# A nanobody against a bacterial GIY-YIG domain-containing protein

Target, a bacterial GIY-YIG domain-containing protein: MTWYFYVVQTVKGALYAGITTNVRRRYHEHVTGSRKAAKFLRANPPSKLVFKCRIGSRSLALKVEYRFKRLPKRSKEAIIRTGVLHFDRKSGEIQQ

Starting nanobody, numbered sequentially along the chain: QVQLVESGGGLVQAGGSLRLSCAASGFTPDVYIMHWYRQAPGKEREWVAAIISVNGRTHYADSVKGRFTISRDNAKNTVYLQMNSLKPEDTAVYYCNVNFVDESNEHIDYWGQGTQVTVSA

Co-folded model of the target and the binder:
Amino acid sequence: MTWYFYVVQTVKGALYAGITTNVRRRYHEHVTGSRKAAKFLRANPPSKLVFKCRIGSRSLALKVEYRFKRLPKRSKEAIIRTGVLHFDRKSGEIQQ
Amino acid sequence: QVQLVESGGGLVQAGGSLRLSCAASGFTPDVYIMHWYRQAPGKEREWVAAIISVNGRTHYADSVKGRFTISRDNAKNTVYLQMNSLKPEDTAVYYCNVNFVDESNEHIDYWGQGTQVTVSA
Repeated sequence: MTWYFYVVQTVKGALYAGITTNVRRRYHEHVTGSRKAAKFLRANPPSKLVFKCRIGSRSLALKVEYRFKRLPKRSKEAIIRTGVLHFDRKSGEIQQ
Repeated sequence: QVQLVESGGGLVQAGGSLRLSCAASGFTPDVYIMHWYRQAPGKEREWVAAIISVNGRTHYADSVKGRFTISRDNAKNTVYLQMNSLKPEDTAVYYCNVNFVDESNEHIDYWGQGTQVTVSA
């Protein structure tokens, strides 16, 4: 089962990062504001999906998510703008 | 293939009104978000308003709240932006944008060509 990393931008411009095995299903859950939607996105409506990439294992996807959330906003925006996420496949450390 | 065609732009005096249209084709009705963005000369593109397909919920940027109304006609597959009490600072190219994830799990992010709105003092 392949895990994906994704980023949603809210209408106010905030970024929400997550992981899932099915980006379409998870995105729809967030957009509709269902009980399955993240609490943050129920309070801060999503505007669009701005990034996704295939990671692999759940463990690696969780590491990548954790590291991304700790990046400076400028670095997060660069990844989104370029569409490129480089990470160490053992540690999940995000490069550059 | 997704297509978005904006219309309704023009020149209007401050305090006036315009209605923009965005005719959409090439995708089936599903869970999606339609947006209006605008870009003034020398500035970054900014978000204006959004409408969510499944529940009709709307959202607005603070700068236009109370003056602009986004709406959707499902029968015509068309989204509108009613702009009232226009100000010179509303002068920009207005873009329609649709965002969704399709049945093949592909992220679709389509933009129209834009329509010019000019508000004279």

All structures here are computed, so every effect on binding is a prediction, not a measurement.

## CDR3 and CDR2 along the target's strand and helix

The first candidate changes the binder's His107 to Tyr. This CDR3 histidine rests on the target's strand residue Leu49 and hydrogen-bonds to its backbone. The substitution is predicted to be harmless, and the starting design remains the running best. Tyrosine keeps the packing without the hydrogen bond, suggesting that a ring against the leucine is enough.

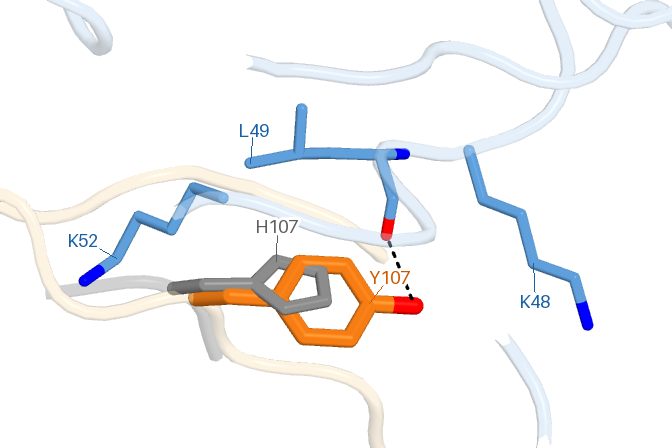
His107 to Tyr beside the target's Lys48, Leu49 and Lys52, with the old side chain gray, the new one orange and target residues blue. Dashes in these pictures mark polar contacts in a single prediction; some don't hold up in repeat predictions, and the text doesn't count them.

Also in CDR3, Asp102 hydrogen-bonds through its backbone to the target's helical Arg24. Changing Asp102 to Trp is predicted to be tolerated, without displacing the running best. The bond survives, and the binder's Ile33 picks up the target's Pro46. A main-chain contact probably asks little of the side chain.

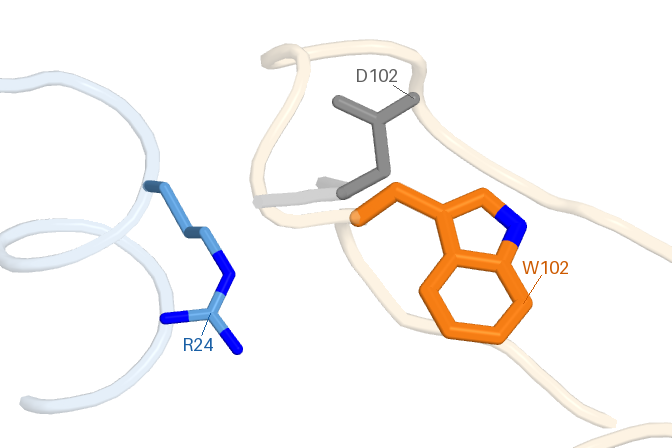
Asp102 to Trp, shown with the target's Arg24.

Two CDR2 substitutions come together, Ala50 to Thr and Ile52 to Asp. The alanine has no stable partner, while the isoleucine lies against the target's Val31. The predicted effect is neutral, and neither is kept. Thr50 only grazes the target's Val11, Asp52 nearly leaves the target's Val31, and the binder's His107 loses its hydrogen bond. Ile33 of the binder again reaches the target's Pro46, which may offset these losses.

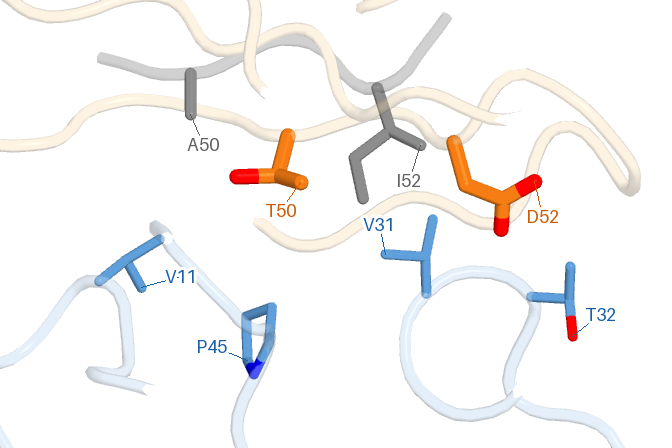
Ile52 to Asp and Ala50 to Thr, with the target's Val11, Val31, Thr32 and Pro45.

The next candidate changes Val101 to Gln. This CDR3 valine sits against the target's Arg24 and Tyr27, and its backbone hydrogen-bonds to that arginine. The substitution is predicted to be severely damaging and is dropped. The model finds no reliable placement for the binder. A flexible, polar amide is likely a poor match for a surface formed by an aromatic ring and the arginine's aliphatic stem.

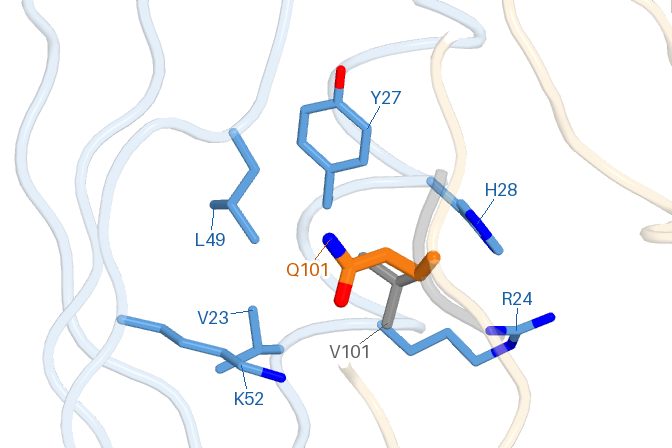
Val101 to Gln among the target's Arg24, Tyr27, His28 and Leu49.

Asn55 to Asp in CDR2 is paired with Asn105 to Trp in CDR3. Asn55 brushes the target's Thr32, and Asn105 hydrogen-bonds to the backbone of the target's Arg24. The predicted effect is negative, so the running best stands. The binding pose becomes uncertain, leaving no contacts to show whether the added charge or the added bulk is responsible.

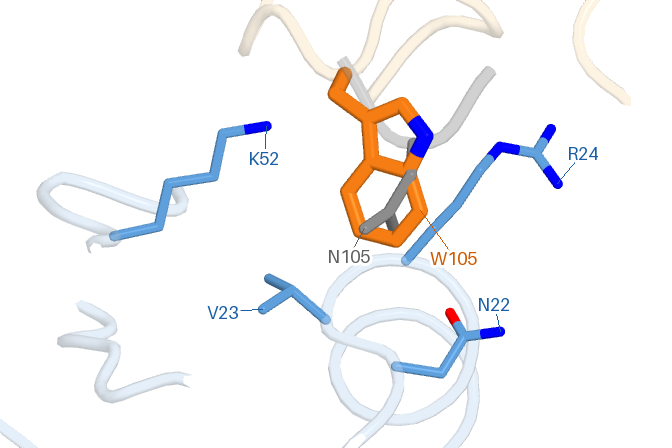
Asn105 to Trp near the target's Asn22, Val23, Arg24 and Lys52.

Another candidate combines Glu103 to Arg with His107 to Tyr. The glutamate lies just within reach of the target's Arg24, and the histidine contacts the target's Leu49. Together they are predicted to be harmless, though neither is carried forward. Arg103 puts a positive charge near the target's arginine, while Tyr107 covers the target's Lys48 and Leu49. The repulsion may be weak at this edge, or balanced by the broader packing.

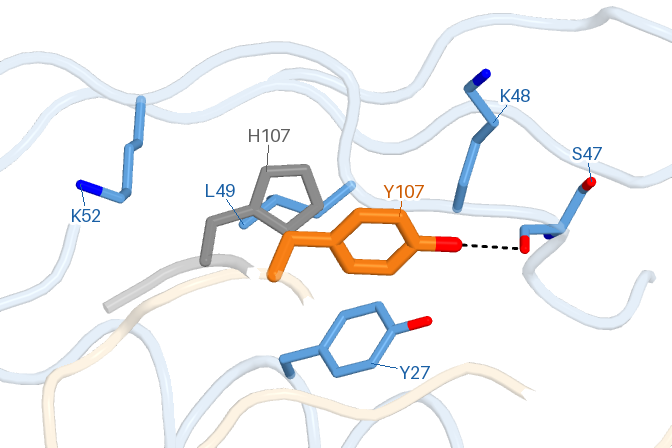
His107 to Tyr, with the target's Tyr27, Ser47, Lys48, Leu49 and Lys52.

Asn99 to Arg is tested alongside Asn105 to Trp, which again replaces the residue bonded to the target's Arg24. Asn99, in CDR3, links the target's helix and strand, hydrogen-bonding to Tyr27 and the Leu49 backbone while touching Lys48. The pair is predicted to be harmful and is set aside. Arg99 bonds to the target's Ser47 instead, and Trp105 spreads over the target's Val23, Arg24 and Lys52. The binder's Arg57 reaches the target's Gly33, but its Val101 loses the target's Arg24 and its His35 loses a bond to the target's Ser47 backbone. The larger side chains seem to shift the binder off its original supports.

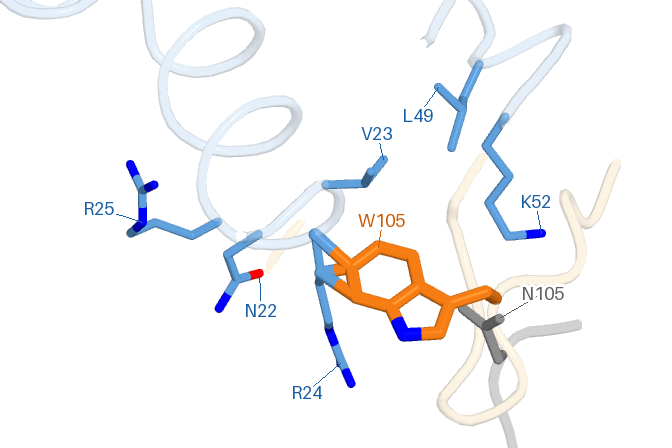
Asn105 to Trp near the target's Val23, Arg24 and Lys52, with the old binder laid onto the new pose.

## CDR1 and the groove between helix and strand

The binder's Val31, in CDR1, lies against the target's His28 and Val31. This candidate changes Val31 to Thr, and changes Asn99 to Trp at the link between helix and strand. The predicted effect is strongly negative, and both are discarded. No dependable pose emerges. Lost hydrophobic character in CDR1 and crowding at position 99 are both plausible causes.

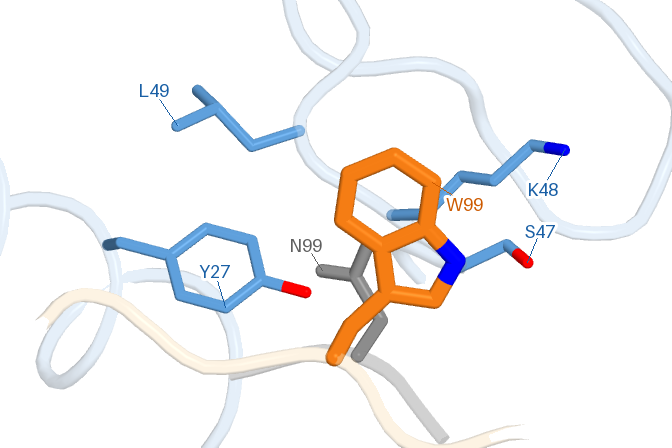
Asn99 to Trp beside the target's Tyr27, Ser47, Lys48 and Leu49.

Nearby in CDR1, Ile33 fits against the target's Val31 and Ser47. Changing Ile33 to Arg is predicted to be very harmful, so isoleucine stays. The model cannot settle on a complex. Arginine probably brings too much length and an unpaired charge into a spot suited to a compact hydrophobic group.

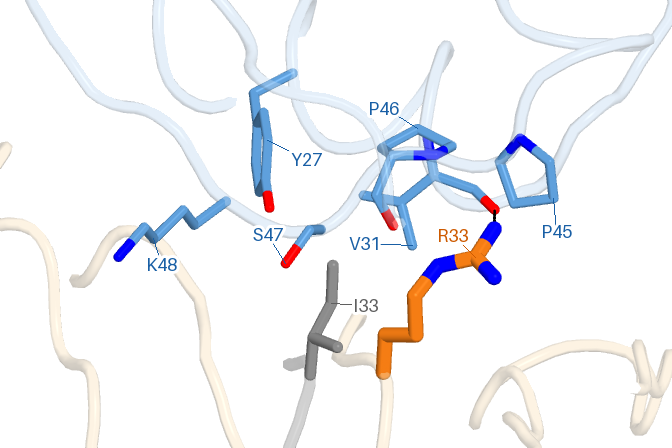
Ile33 to Arg, with the target's Tyr27, Val31, Pro45, Pro46 and Ser47.

His59 to Trp comes with Val101 to Tyr. The CDR2 histidine touches the target's loop residues Val11 and Pro45, and the valine rests on the target's Arg24 and Tyr27. This candidate is predicted to be tolerated, and the running best is unchanged. Trp59 retains only the proline, and the contact between the binder's Val31 and the target's Val31 disappears. Tyr101 loses the backbone bond but keeps the packing and extends it to the target's Leu49. Set beside glutamine, this suggests that position 101 needs nonpolar surface more than small size.

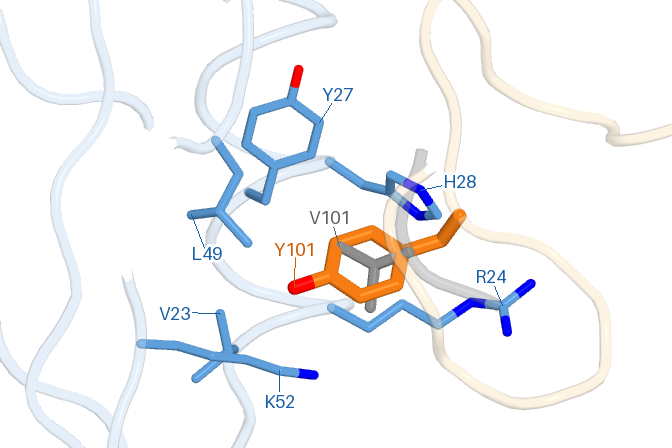
Val101 to Tyr among the target's Arg24, Tyr27, His28 and Leu49.

Ala50 to Met, at a position with no lasting contact, is combined with Asn99 to Trp, where asparagine bonds to the target's Tyr27 and Leu49. The combination is predicted to be damaging and is not kept. Met50 reaches the target's Val11, and Trp99 bonds to the target's Tyr27 while covering Lys48 and Leu49 on the strand. However, the binder's His35 loses its bond to the target's Ser47 backbone, as it does with Arg99. Bulk at position 99 may pry the binder from the strand, although it is never tested alone.

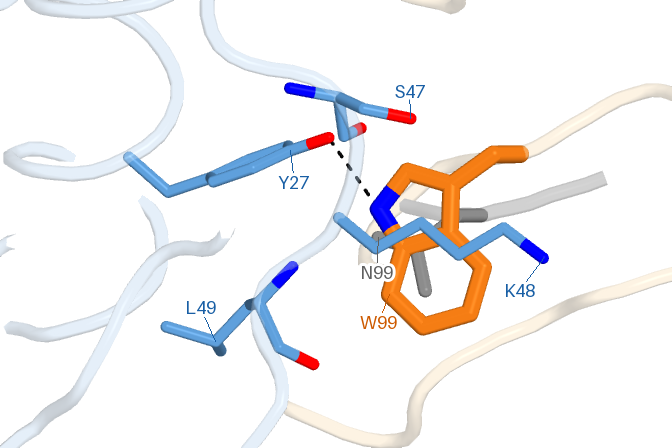
Asn99 to Trp, shown with the target's Tyr27, Ser47, Lys48 and Leu49.

## CDR3 beside the target's Lys48 and Arg24

Late in CDR3, Asp109 makes only glancing contact with the target's Lys48. This candidate changes Asp109 to Glu. The predicted effect is strongly positive, and it becomes the running best. Glutamate forms a salt bridge with the lysine, probably because the extra methylene brings its charge within range. The binder also settles differently: its Arg57 bonds to the target's Gly33 backbone, and its Asn105 meets the target's Val23 and Lys52. Meanwhile the two Val31 residues part, and the binder's His107 loses its hydrogen bond.

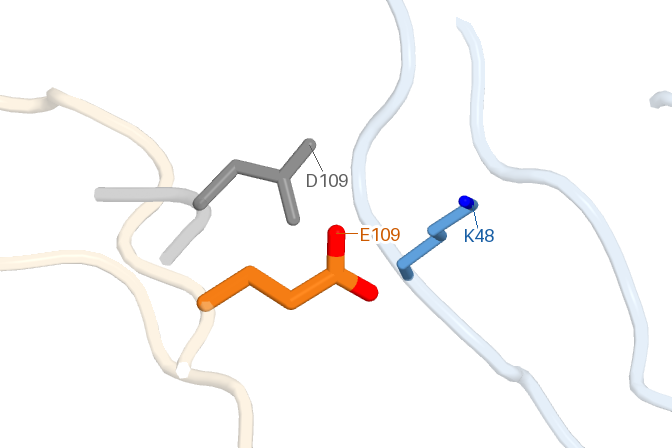
Asp109 to Glu, with the target's Lys48.

On that background come Asn105 to Gly and His107 to Tyr. The asparagine touches the target's Val23 and Lys52 and bonds to its Arg24 backbone, while the histidine lies on the target's Lys48 and Leu49. The pair is predicted to be advantageous, and both join Glu109 in the running best. Tyr107 keeps the strand packing, Gly105 barely meets the target's Lys52, and the binder's Val101 releases the target's Leu49. The contacts do not explain the gain. Glycine may let the loop relax, but it is not tested separately.

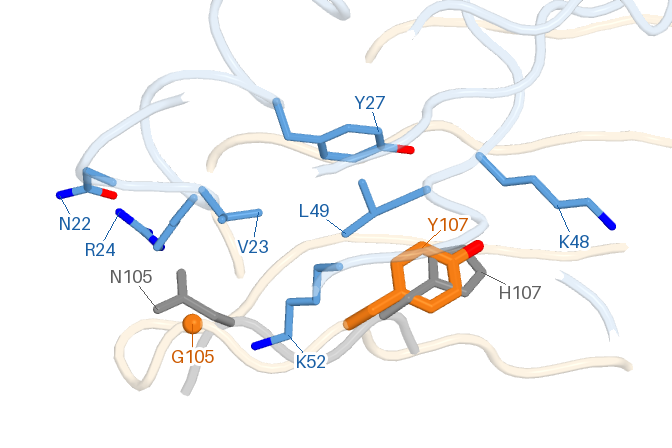
His107 to Tyr and Asn105 to Gly, with the target's Val23, Arg24, Lys48, Leu49 and Lys52.

The binder's Glu103 still only skims the target's Arg24. Changing Glu103 to Pro is predicted to be harmless, and the running best holds. Proline makes the same faint contact, so the negative charge here appears to contribute little.

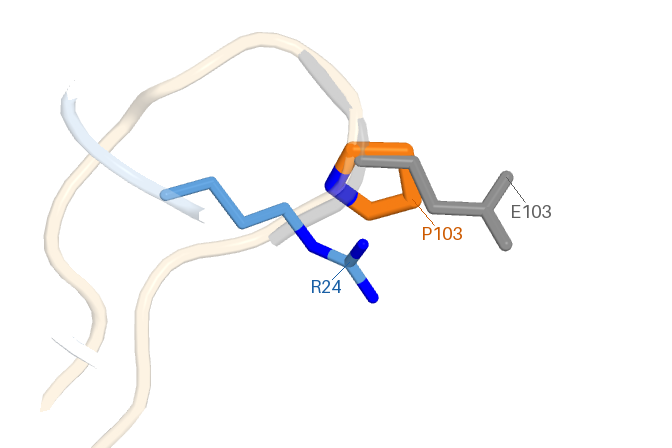
Glu103 to Pro beside the target's Arg24.

The following candidate repeats Glu103 to Pro and adds Phe100 to Trp. These CDR3 residues lightly touch the target's Arg24 and Tyr27, respectively. No real change is predicted, and neither is adopted. Pro103 now rests on the arginine, while Trp100 only brushes the target's Tyr27 and His28. The binder's Asp102 loses its backbone bond and its Asn99 slips off the target's Lys48, so gains and losses may cancel.

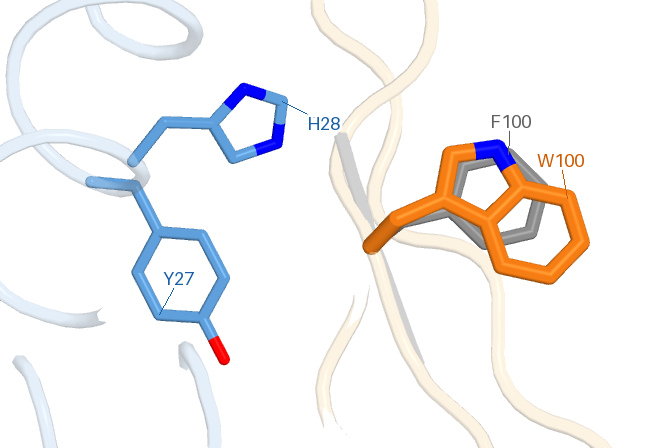
Phe100 to Trp, with the target's Tyr27 and His28.

## The far end of the helix and the strand edge

Val31 to Leu in the binder is paired with Glu103 to Lys. The valine contacts the target's His28, and the glutamate is at the fringe of the target's Arg24. Both together are predicted to be tolerated, leaving the running best in place. Leucine keeps the histidine contact, and lysine stays peripheral. Charge reversal at position 103 again seems to matter little.

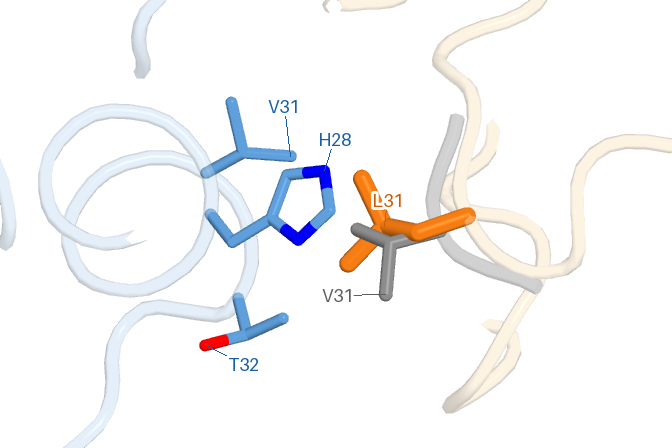
The binder's Val31 to Leu, with the target's His28, Val31 and Thr32.

Arg57 to Lys accompanies Tyr107 to Leu. The CDR2 arginine hydrogen-bonds to the target's backbone at Thr32 and Gly33, and the tyrosine covers the target's Lys48 and Leu49. The predicted effect is negative, and both are rejected. Lys57 loses those bonds, and Leu107 moves to the target's Leu49 and Val50. The binder's Val101 regains the target's Leu49, and Glu109 recovers a salt bridge that had faded in the running best, but this does not compensate. Either the guanidinium group or the ring could be what is missed.

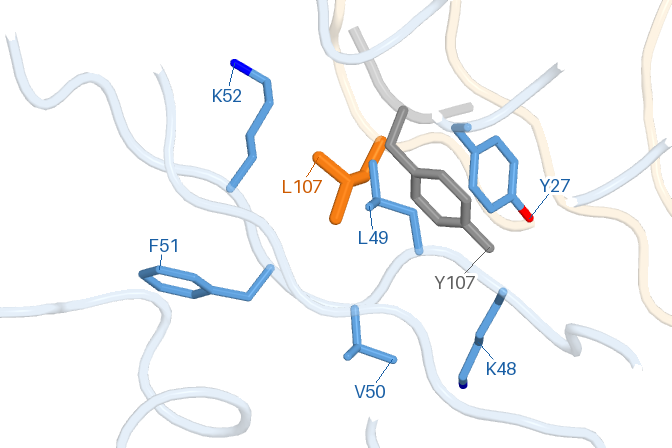
Tyr107 to Leu along the target's Lys48, Leu49 and Val50.

This candidate changes Ile52 to Lys and Glu109 to Pro. The isoleucine rests on the target's Val31 and Thr32, while the glutamate lightly touches the target's Lys48. The pair is predicted to be highly damaging and is dropped. Lys52 makes only loose contacts, including one with the target's Arg42, and Pro109 has no stable partner. Despite some new contacts elsewhere, the binder's His35 leaves the target's Ser47 and its Val31 leaves the target's His28. Proline may distort CDR3, or lysine may be too long and positive here, since aspartate at position 52 is tolerated in an earlier pair.

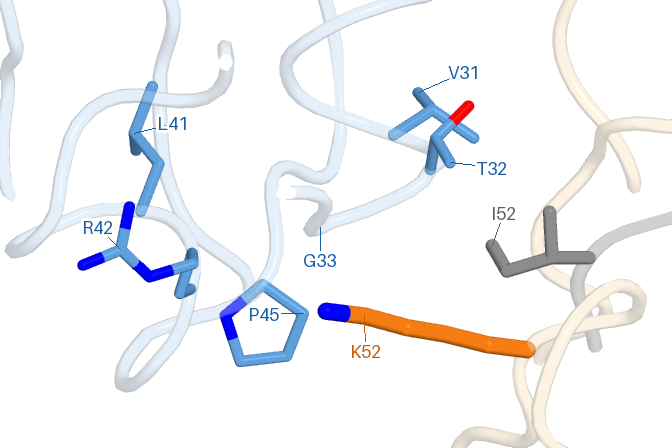
Ile52 to Lys, with the target's Val31, Thr32, Gly33, Leu41, Arg42 and Pro45.

## What the target wants from a binder

The overall best carries Asp109 to Glu, Asn105 to Gly and His107 to Tyr. It is predicted to bind far better than the start, with a confidently modelled interface.

Final nanobody: QVQLVESGGGLVQAGGSLRLSCAASGFTPDVYIMHWYRQAPGKEREWVAAIISVNGRTHYADSVKGRFTISRDNAKNTVYLQMNSLKPEDTAVYYCNVNFVDESGEYIEYWGQGTQVTVSA

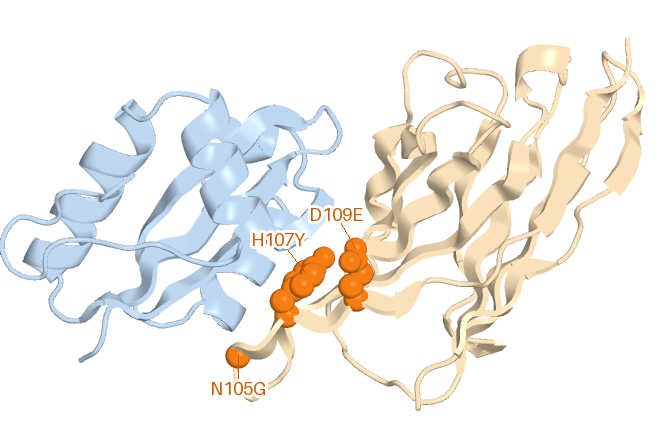
The whole final complex, with the target pale blue, the binder pale orange and side chains that differ from the start as orange spheres.

Along the target's helix, the predictions favor nonpolar packing from binder positions 33 and 101: isoleucine against the target's Val31, and valine, or possibly tyrosine, against its Arg24 and Tyr27. Polar contacts flank this patch, with the binder's Asp30 forming a salt bridge to the target's Arg24 and its Asn55 and Arg57 bonding to backbone at the helix end.

Along the strand, they favor keeping the binder's His35, Tyr37 and compact Asn99, which all hydrogen-bond to the target's Ser47 in the final model, and a ring at position 107 over the target's Lys48 and Leu49. Glutamate at 109 gives the clearest predicted gain, although its salt bridge does not persist in every model. Glycine suits position 105, at least alongside Tyr107, while positions 102 and 103 accept varied side chains.

The predictions argue most directly against arginine at binder position 33 and glutamine at 101. On evidence from paired substitutions only, they also disfavor bulky residues at 99 or 105, lysine at 52 with proline at 109, and lysine at 57 with leucine at 107. Added surface is predicted to be a poor trade when it costs the binder its hold on the target's Ser47.